Q: How can a small protein hold a patch where exposed oily and aromatic side chains lie beside positive charges? The target is a Bacillus protein annotated as flavodoxin/nitric oxide synthase, and the binder is an 88-residue minibinder.

Target: MNKELSVAIVYDSIFGNTKAIAERISQELRKNCEVIIGSIHNEIDPAQIIDKDLLIIGSPTHGHRPTHEMAIFLNKLRKSEFPLIHIAIFDTRYFMPIWLSGSAAKRMTKRLNKLGFHSICKPESFFVSKWEGPLGPTELDHAEKWAIKIRELLQQI

Starting binder: SALMDADLDIGIEALKGPLDLTEDEEKDMPSWFIEYAAENKNSAEGLAKLRIAVGLLSPARKSRLRAYVRKNAKNEDARRILIEFASQ

In silico complex, binder last:
């Protein structure tokens, strides 16, 4: 008998691009998972995440870093309160070399792994053409494929 | 190429901070600089940005850039420019 998987998706988004990726991931996962989704700006808090199998975290990249508010949210997380949760992390960033733009997802993954959280996959980037967007023309399809990969990995646990 | 469309002003701000990069993540940095220098050799604004960006690299990265440029840069203006900027 397969356990029904539960996922929380938390994000920060300035121009809607990260939100659009998060919503597309949610749409795909809801086909066979319980999903809650919300912005870190008063839509979701850590107490709502405690009993989930997977936490998906998303942020735009600014100077190799997540948004300031996402950094504050991450500082509230304690591995002892989430002993069984896995993480998967994504960002939105410019289509340019990673050494030039950086990756918020890479930085968040490194920090959370250091705190004892276990990533189920490497961090994922979704590209915007300019600061305010839009997302690249295939990035929403890319988000669906990444969600399928995440579901498959989560089912193997 | 789409990677040459990068606005170096954005990159300069990122380069001011610590660069926690794996070898694979920065392996194309020298070839990118060669192409940028070749494309911008007659642009005072582009060269000013390039000087700042190269100047922000660590001594180790500057040394690797100089070595790579000497071996691989076919455009003589780009070679001269990058050797100069990476030697300051």
């Amino acid at each position: 008998m397969n356990k029904e998987l539960s996922v929380a998706i938390v994000y920060d988004s300035i121009f809607g691009n990260t939100k659009a990726i998060a919503e597309r991931i949610s749409q795909e996962l809801r086909k066979n998972c319980e999903v809650i989704i919300g912005s870190i700006h008063n839509e979701i808090d850590p107490a709502q995440i405690i009993d989930k199998d997977l936490l998906i975290i998303g942020s735009p990249t600014h100077g190799h870093r997540p948004t300031h508010e996402m950094a504050i949210f991450l500082n509230k997380l304690r591995k002892s309160e989430f002993p069984l949760i896995h993480i998967a992390i994504f960002d939105t960033r410019y289509f340019m070399p990673i050494w030039l733009s950086g990756s918020a997802a890479k930085r968040m993954t490194k920090r959370l792994n250091k705190l004892g959280f276990h990533s189920i996959c490497k961090p994922e980037s979704f590209f915007v053409s300019k600061w305010e967007g839009p997302l690249g023309p295939t990035e929403l399809d890319h988000a669906e494929k990444w969600a399928i990969k995440i579901r498959e990995l989560l089912q193997q646990i | 190429s789409a990677l040459m469309d990068a606005d170096l002003d954005i990159g300069i701000e990122a380069l001011k901070g610590p660069l926690d990069l794996t070898e694979d993540e920065e392996k194309d940095m020298p070839s990118w600089f060669i192409e940028y220098a070749a494309e911008n050799k007659n642009s005072a604004e582009g060269l000013a940005k390039l000087r700042i960006a190269v100047g922000l690299l660590s001594p180790a990265r500057k040394s690797r850039l100089r070595a790579y440029v000497r071996k691989n840069a076919k455009n003589e203006d780009a070679r001269r420019i990058l050797i100069e900027f990476a030697s300051q």

A: The starting binder sets its first helix against the target's Tyr94 to Pro97, its second against Ile98 to Leu100, and acidic residues against Lys106 and Lys110. All structures and binding changes here are computed, not measured.

Q: In the opening round, is predicted binding lower or higher after Leu3Pro/Leu19Asp?

A: Much lower. The binder's Leu3 rests on the target's Met96 and Pro97, and Leu19 grazes His64 and Trp99; the variant has no reliable placement. Proline may disturb the helix, and aspartate may suit an aromatic neighbor poorly.

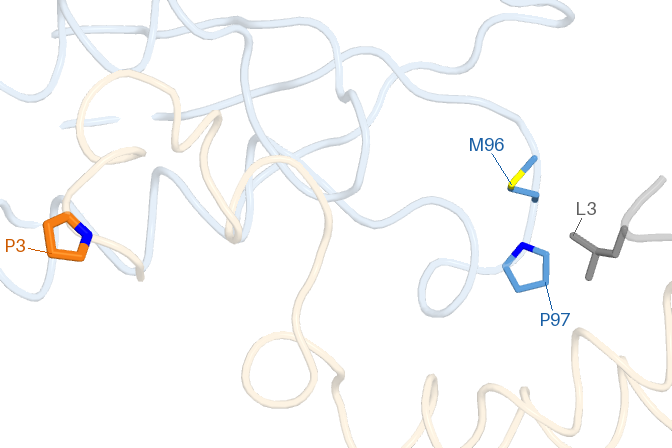
Leu3Pro overlaid on the parent pose near target Met96 and Pro97, with the old side chain gray, the new orange and target residues blue. Only one of the repeated predictions is pictured each time, with dashes for its possible hydrogen bonds; the text counts only contacts that most of the models share.

Q: If we introduce Asp7Trp/Glu25Asp/Asp28Asn, should we expect improvement?

A: No, expect a steep decline. In the parent sequence, Glu25 contacts the target's Ile98 and pairs with Lys106, while Asp7 and Asp28 skim Met96 and Trp99 respectively. The variant's docking is too uncertain to reveal a cause.

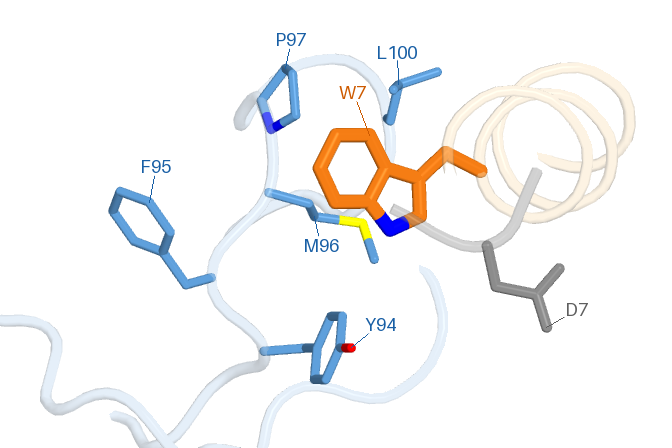
Asp7Trp with target Tyr94 to Pro97 and Leu100.

Q: Evaluate the effect of Leu3Val/Gly11Met/Met29Trp.

A: Predicted affinity decreases, and no dependable pose emerges. The mutations shorten the side chain on the target's Met96 and Pro97 and add bulk near Leu100 and Trp99, so lost packing or crowding could be responsible.

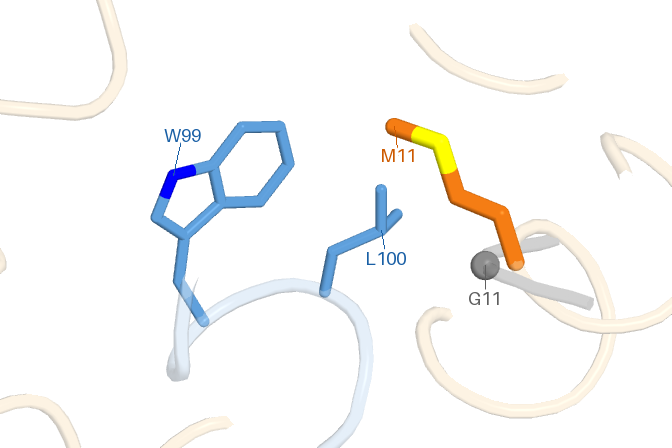
Gly11Met overlaid on the parent pose beside target Trp99 and Leu100.

Q: Describe the change resulting from Asp7Trp/Thr22Ile/Trp32Phe.

A: Predicted affinity rises sharply, making this the parent sequence. The pose shifts, and where Asp7 hardly reached the target, Trp7 spreads across Phe95, Met96, Pro97 and Leu100. Ile22 leans on the target's Lys106 and Arg107, which Thr22 scarcely engaged, and Phe32 keeps Trp99 while exchanging Leu100 for Pro97. The binder's Asp20 trades its salt bridge to Lys110 for one to Arg65, and Asp24 gains one to Lys106.

Covering nonpolar surface plausibly helps, but Trp7 also appeared in a declining variant and cannot take sole credit.

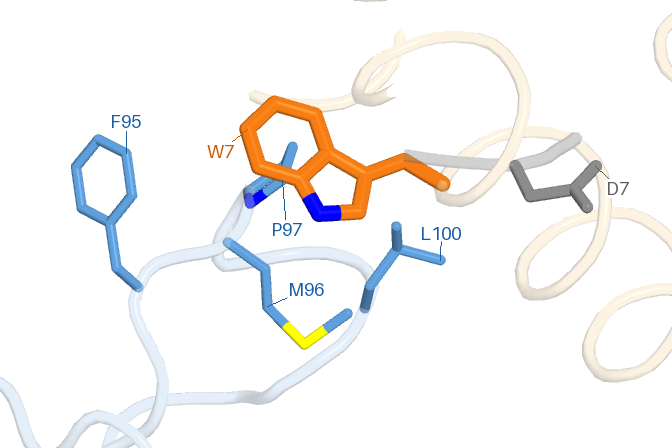
Asp7Trp against target Phe95, Met96, Pro97 and Leu100, with the old binder overlaid on the new pose.

Q: Is binding enhanced by Trp7Ile/Ile10Trp/Met29Leu?

A: No, it is predicted to be greatly diminished, with no trustworthy pose. Isoleucine probably cannot cover Trp7's patch, and tryptophan at the marginal position 10 evidently fails to compensate. Replacing Met29, which lies on the target's Trp99, may also matter.

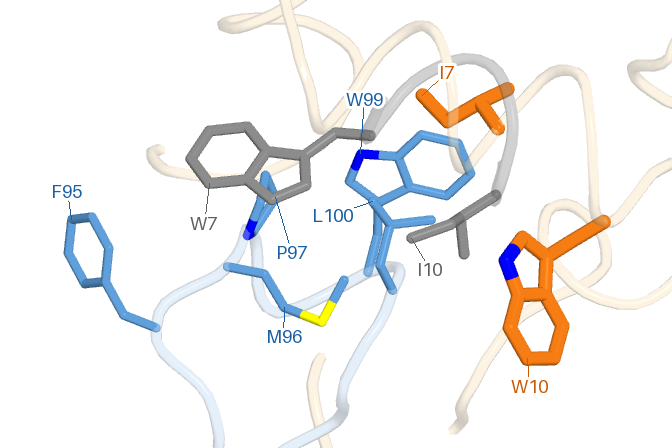
Ile10Trp and Trp7Ile overlaid on the parent pose near target Phe95 to Pro97, Trp99 and Leu100.

Q: Would Glu25Lys/Phe32Tyr lose grip on the target?

A: Yes, its modelled grip loosens greatly, leaving its placement unresolved. Glu25 pairs with the target's Arg107, which lysine would likely repel. Tyrosine also adds a hydroxyl to the ring lying on the target's Pro97 and Trp99.

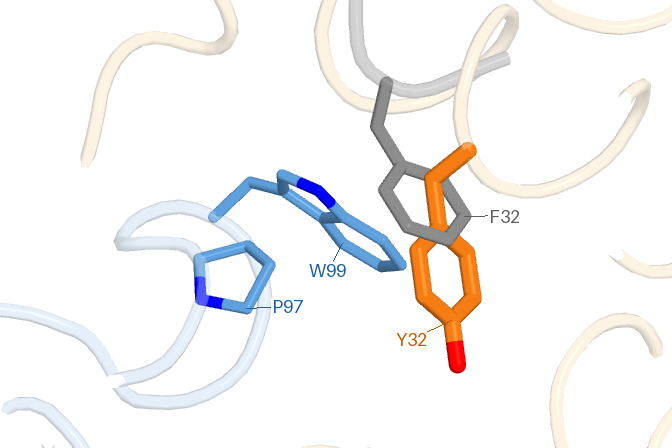
Phe32Tyr beside target Pro97 and Trp99.

Q: Is binding lower or higher after Trp7Tyr/Gly11Leu/Asp28Ala?

A: Much lower in the prediction, without a settled pose. Asp28 hydrogen-bonds to the backbone of the target's Ile98 and Trp99, which alanine's side chain cannot do. A smaller ring at 7 and added bulk at 11, close to the target's Leu100, are also suspects.

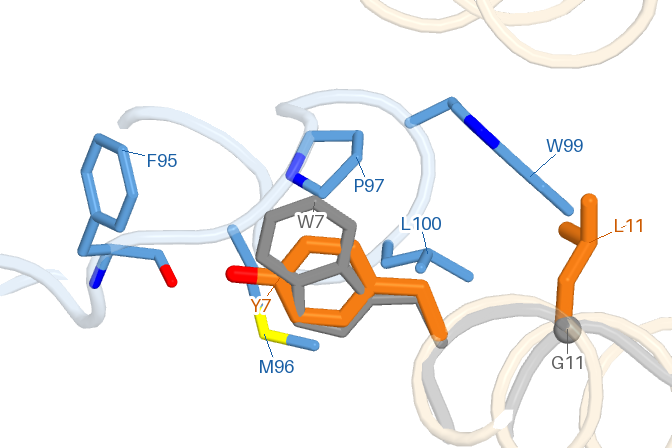
Trp7Tyr and Gly11Leu overlaid on the parent pose near target Phe95 to Pro97, Trp99 and Leu100.

Q: Should we expect improvement from Ile22Val/Glu25Arg?

A: No, expect a large decline. Val22 loses isoleucine's hold on the target's Lys106 and Arg107. Arg25 lies against Trp99, giving up His64, Ile98 and the Arg107 salt bridge. Positive charge again seems misplaced here.

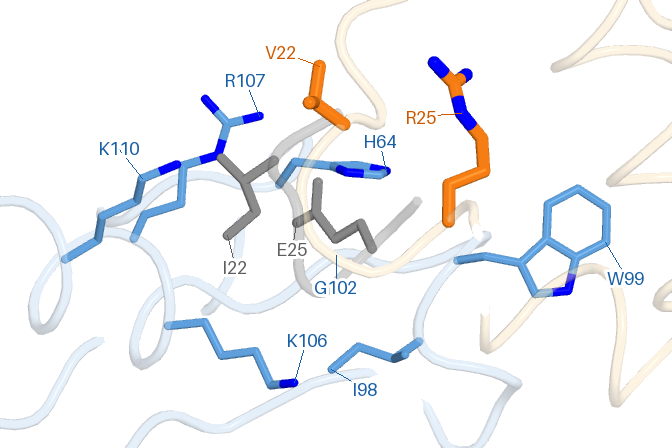
Glu25Arg and Ile22Val with target His64, Ile98, Trp99, Lys106 and Arg107.

Q: Evaluate Asp20His/Glu25Thr/Asp28Ala.

A: Predicted affinity decreases greatly, and the pose moves. His20 and Thr25 only brush the target, forfeiting salt bridges to Arg65 and Arg107. Ala28 still meets Trp99 but lacks the backbone hydrogen bonds. Removing these acids appears to dismantle the polar anchoring.

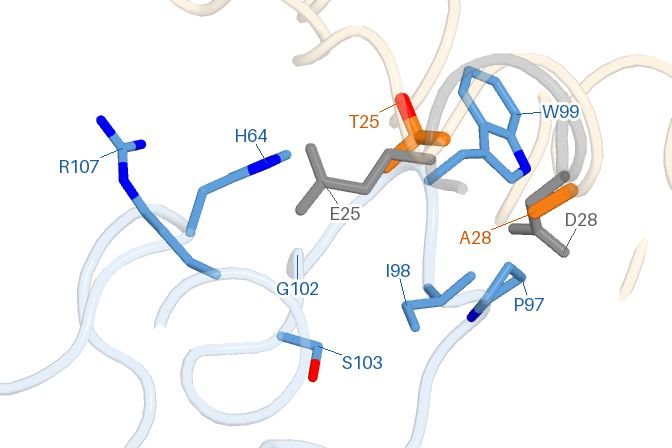
Glu25Thr and Asp28Ala near target His64, Ile98, Trp99 and Arg107.

Q: What change results from Pro30Phe/Glu39Lys?

A: Predicted affinity rises, and this becomes the parent sequence. Neither position steadily touches the target before or after, and Asp24 loses its salt bridge to the target's Lys106, so contacts do not explain the gain. Removing proline might steady the second helix.

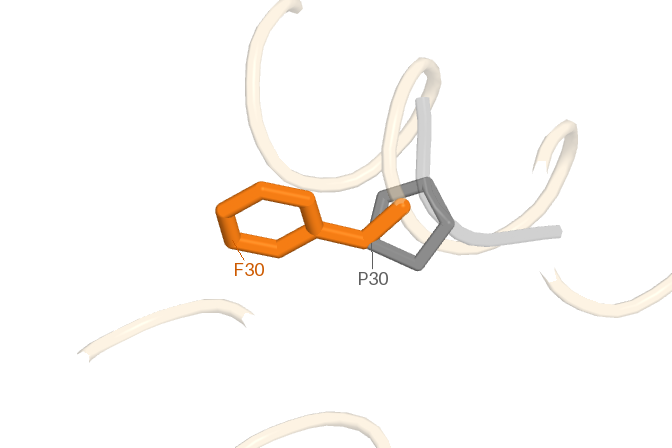
Pro30Phe, with no target residue near enough to draw.

Q: Does Ile22Leu/Asp24Asn/Phe32Gln enhance binding?

A: No, predicted binding is much diminished. Leu22 retains the target's Arg107 and position 24 stays peripheral, but Gln32 keeps only Pro97, losing Trp99. That missing aromatic contact is a plausible cause, though the binder's Asp20 and Glu25 also shed contacts.

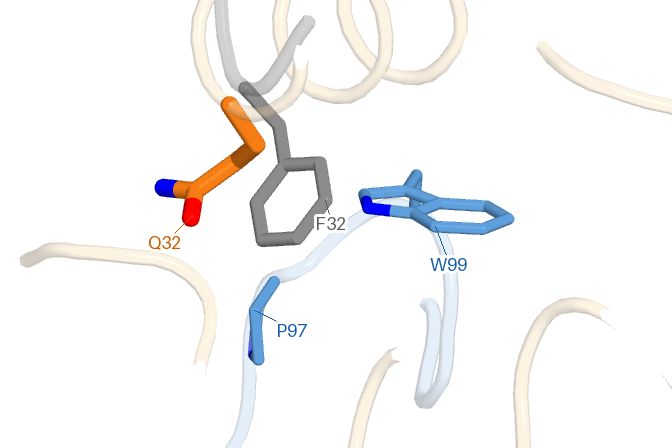
Phe32Gln beside target Pro97 and Trp99.

Q: Would Leu19Arg/Glu25Lys lose grip?

A: Yes, the computed grip loosens greatly. Arg19 loses leucine's light touch on the target. Lys25 lies along Ile98, Trp99 and Gly102 without glutamate's salt bridge, and the binder's Asp20 and Ile22 release Arg107. Added positive charge probably disfavors this basic edge.

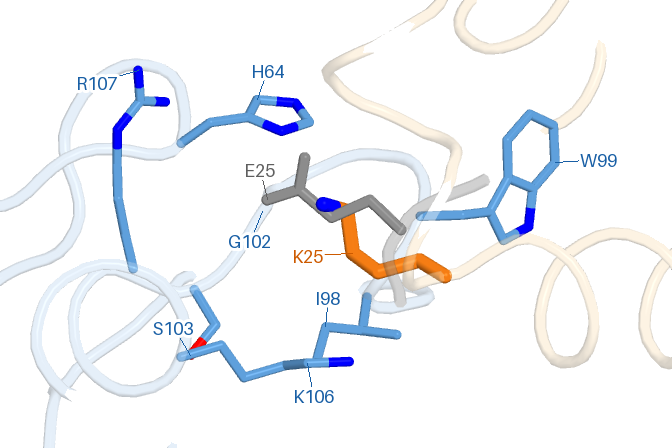
Glu25Lys among target Ile98, Trp99, Gly102, Lys106 and Arg107.

Q: Is binding lower or higher after Ala6Arg/Glu25Asp/Asp28Asn?

A: Higher, by prediction, and the mutations carry forward. Asp25 keeps the target's Ile98, leaves His64 and switches its salt bridge from Arg107 to Lys106, while the binder's Asp20 now pairs with Arg107. Asn28 preserves the backbone hydrogen bonds, and position 6 remains without steady contact. Engaging both basic residues may help. The same mutations at 25 and 28 accompanied a decline in round two, so their value seems to depend on the surrounding sequence.

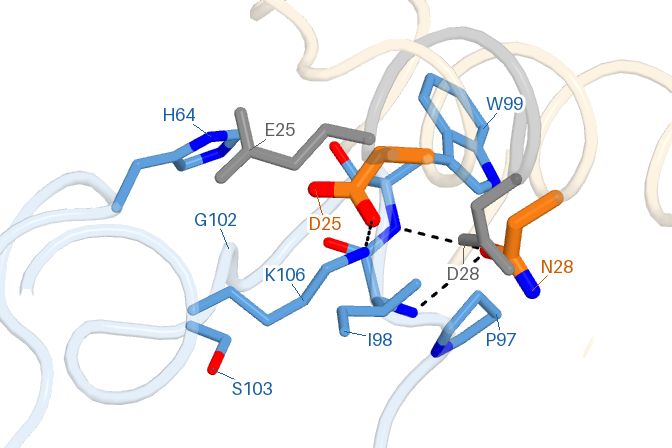
Glu25Asp and Asp28Asn near target Ile98, Trp99 and Lys106.

Q: Should we expect Asp24Leu/Asn28Ile/Phe32Ile to improve the binder?

A: No, expect a severe decline and no credible pose. Asp24 is marginal, but Ile28 cannot reproduce asparagine's hydrogen bonds, and Ile32 removes the ring against the target's Pro97 and Trp99. Being oily is apparently not enough.

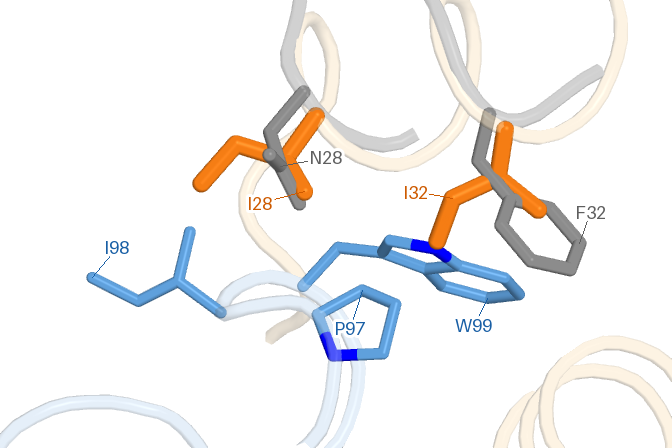
Asn28Ile and Phe32Ile overlaid on the parent pose by target Pro97, Ile98 and Trp99.

Q: Evaluate Leu21Ile/Ile22Val/Asn28Tyr.

A: Predicted affinity decreases. Position 21 moves from the target's Trp99 to His64, and position 22 from Arg107 to Trp99. Tyr28 contacts Ile98 and Trp99 without bonding to their backbone, and the binder's Leu15 and Leu19 leave Trp99. New contacts, including a salt bridge from Asp24 to the target's Lys110, seem insufficient compensation.

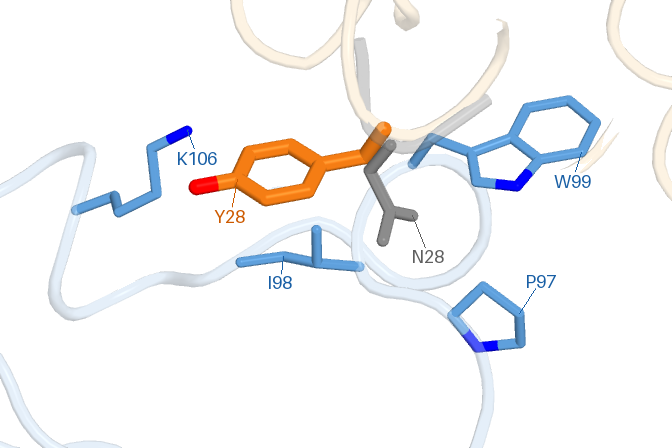
Asn28Tyr with target Pro97, Ile98, Trp99 and Lys106.

Q: Describe the change from Asp20Tyr/Phe33Tyr.

A: Predicted affinity falls. Tyr33 stays on the target's Trp99, but Tyr20 merely grazes His64 and Arg107, losing aspartate's salt bridge and backbone hydrogen bond to Arg107. That loss is the likelier cause, although the binder's Leu15 also leaves Trp99.

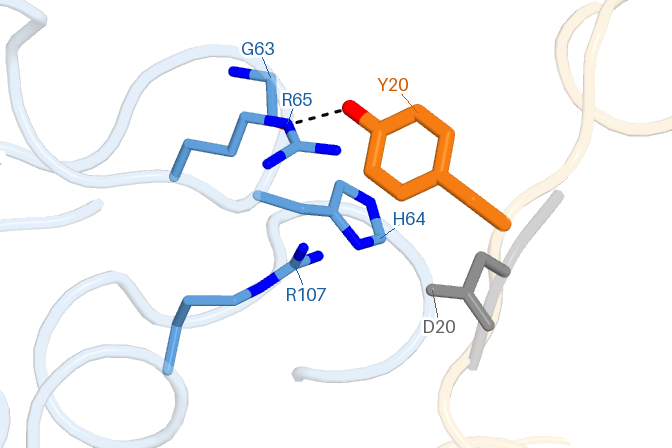
Asp20Tyr near target His64, Arg65 and Arg107.

Q: Which design is best overall?

A: The one from round thirteen, predicted to bind far better than the start, with a confidently modelled interface. It carries Ala6Arg/Asp7Trp/Thr22Ile/Glu25Asp/Asp28Asn/Pro30Phe/Trp32Phe/Glu39Lys.

Final binder: SALMDRWLDIGIEALKGPLDLIEDDEKNMFSFFIEYAAKNKNSAEGLAKLRIAVGLLSPARKSRLRAYVRKNAKNEDARRILIEFASQ

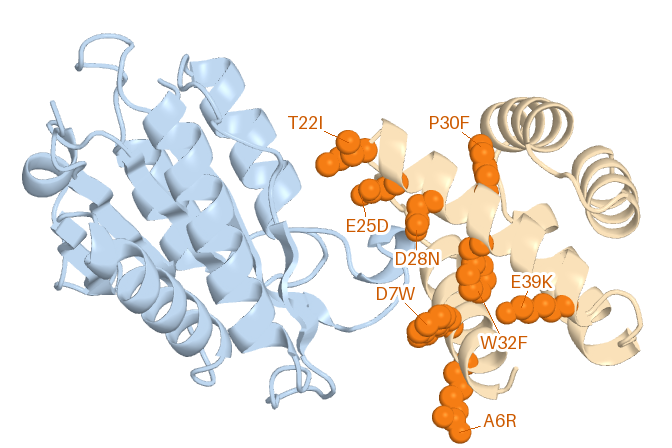
The final complex, with the target pale blue, the binder pale orange and mutated side chains as orange spheres.

Q: What does this target want from a binder?

A: The predictions favor tryptophan at binder position 7, over the target's Phe95, Met96, Pro97 and Leu100, and a nonpolar collar around Trp99, made of Leu15, Leu19, Leu21, Met29, Phe32 and Phe33. At the basic edge, they favor acids at binder positions 20 and 25 facing Arg107 and Lys106, with isoleucine at 22. Position 28 suits asparagine or aspartate, hydrogen-bonded to the target's backbone.

They disfavor positive charge at 25, smaller side chains at 7, bulk at 11, nonpolar replacements at 28 and loss of the ring at 32. Every round changes several residues together, so these individual preferences remain inferences.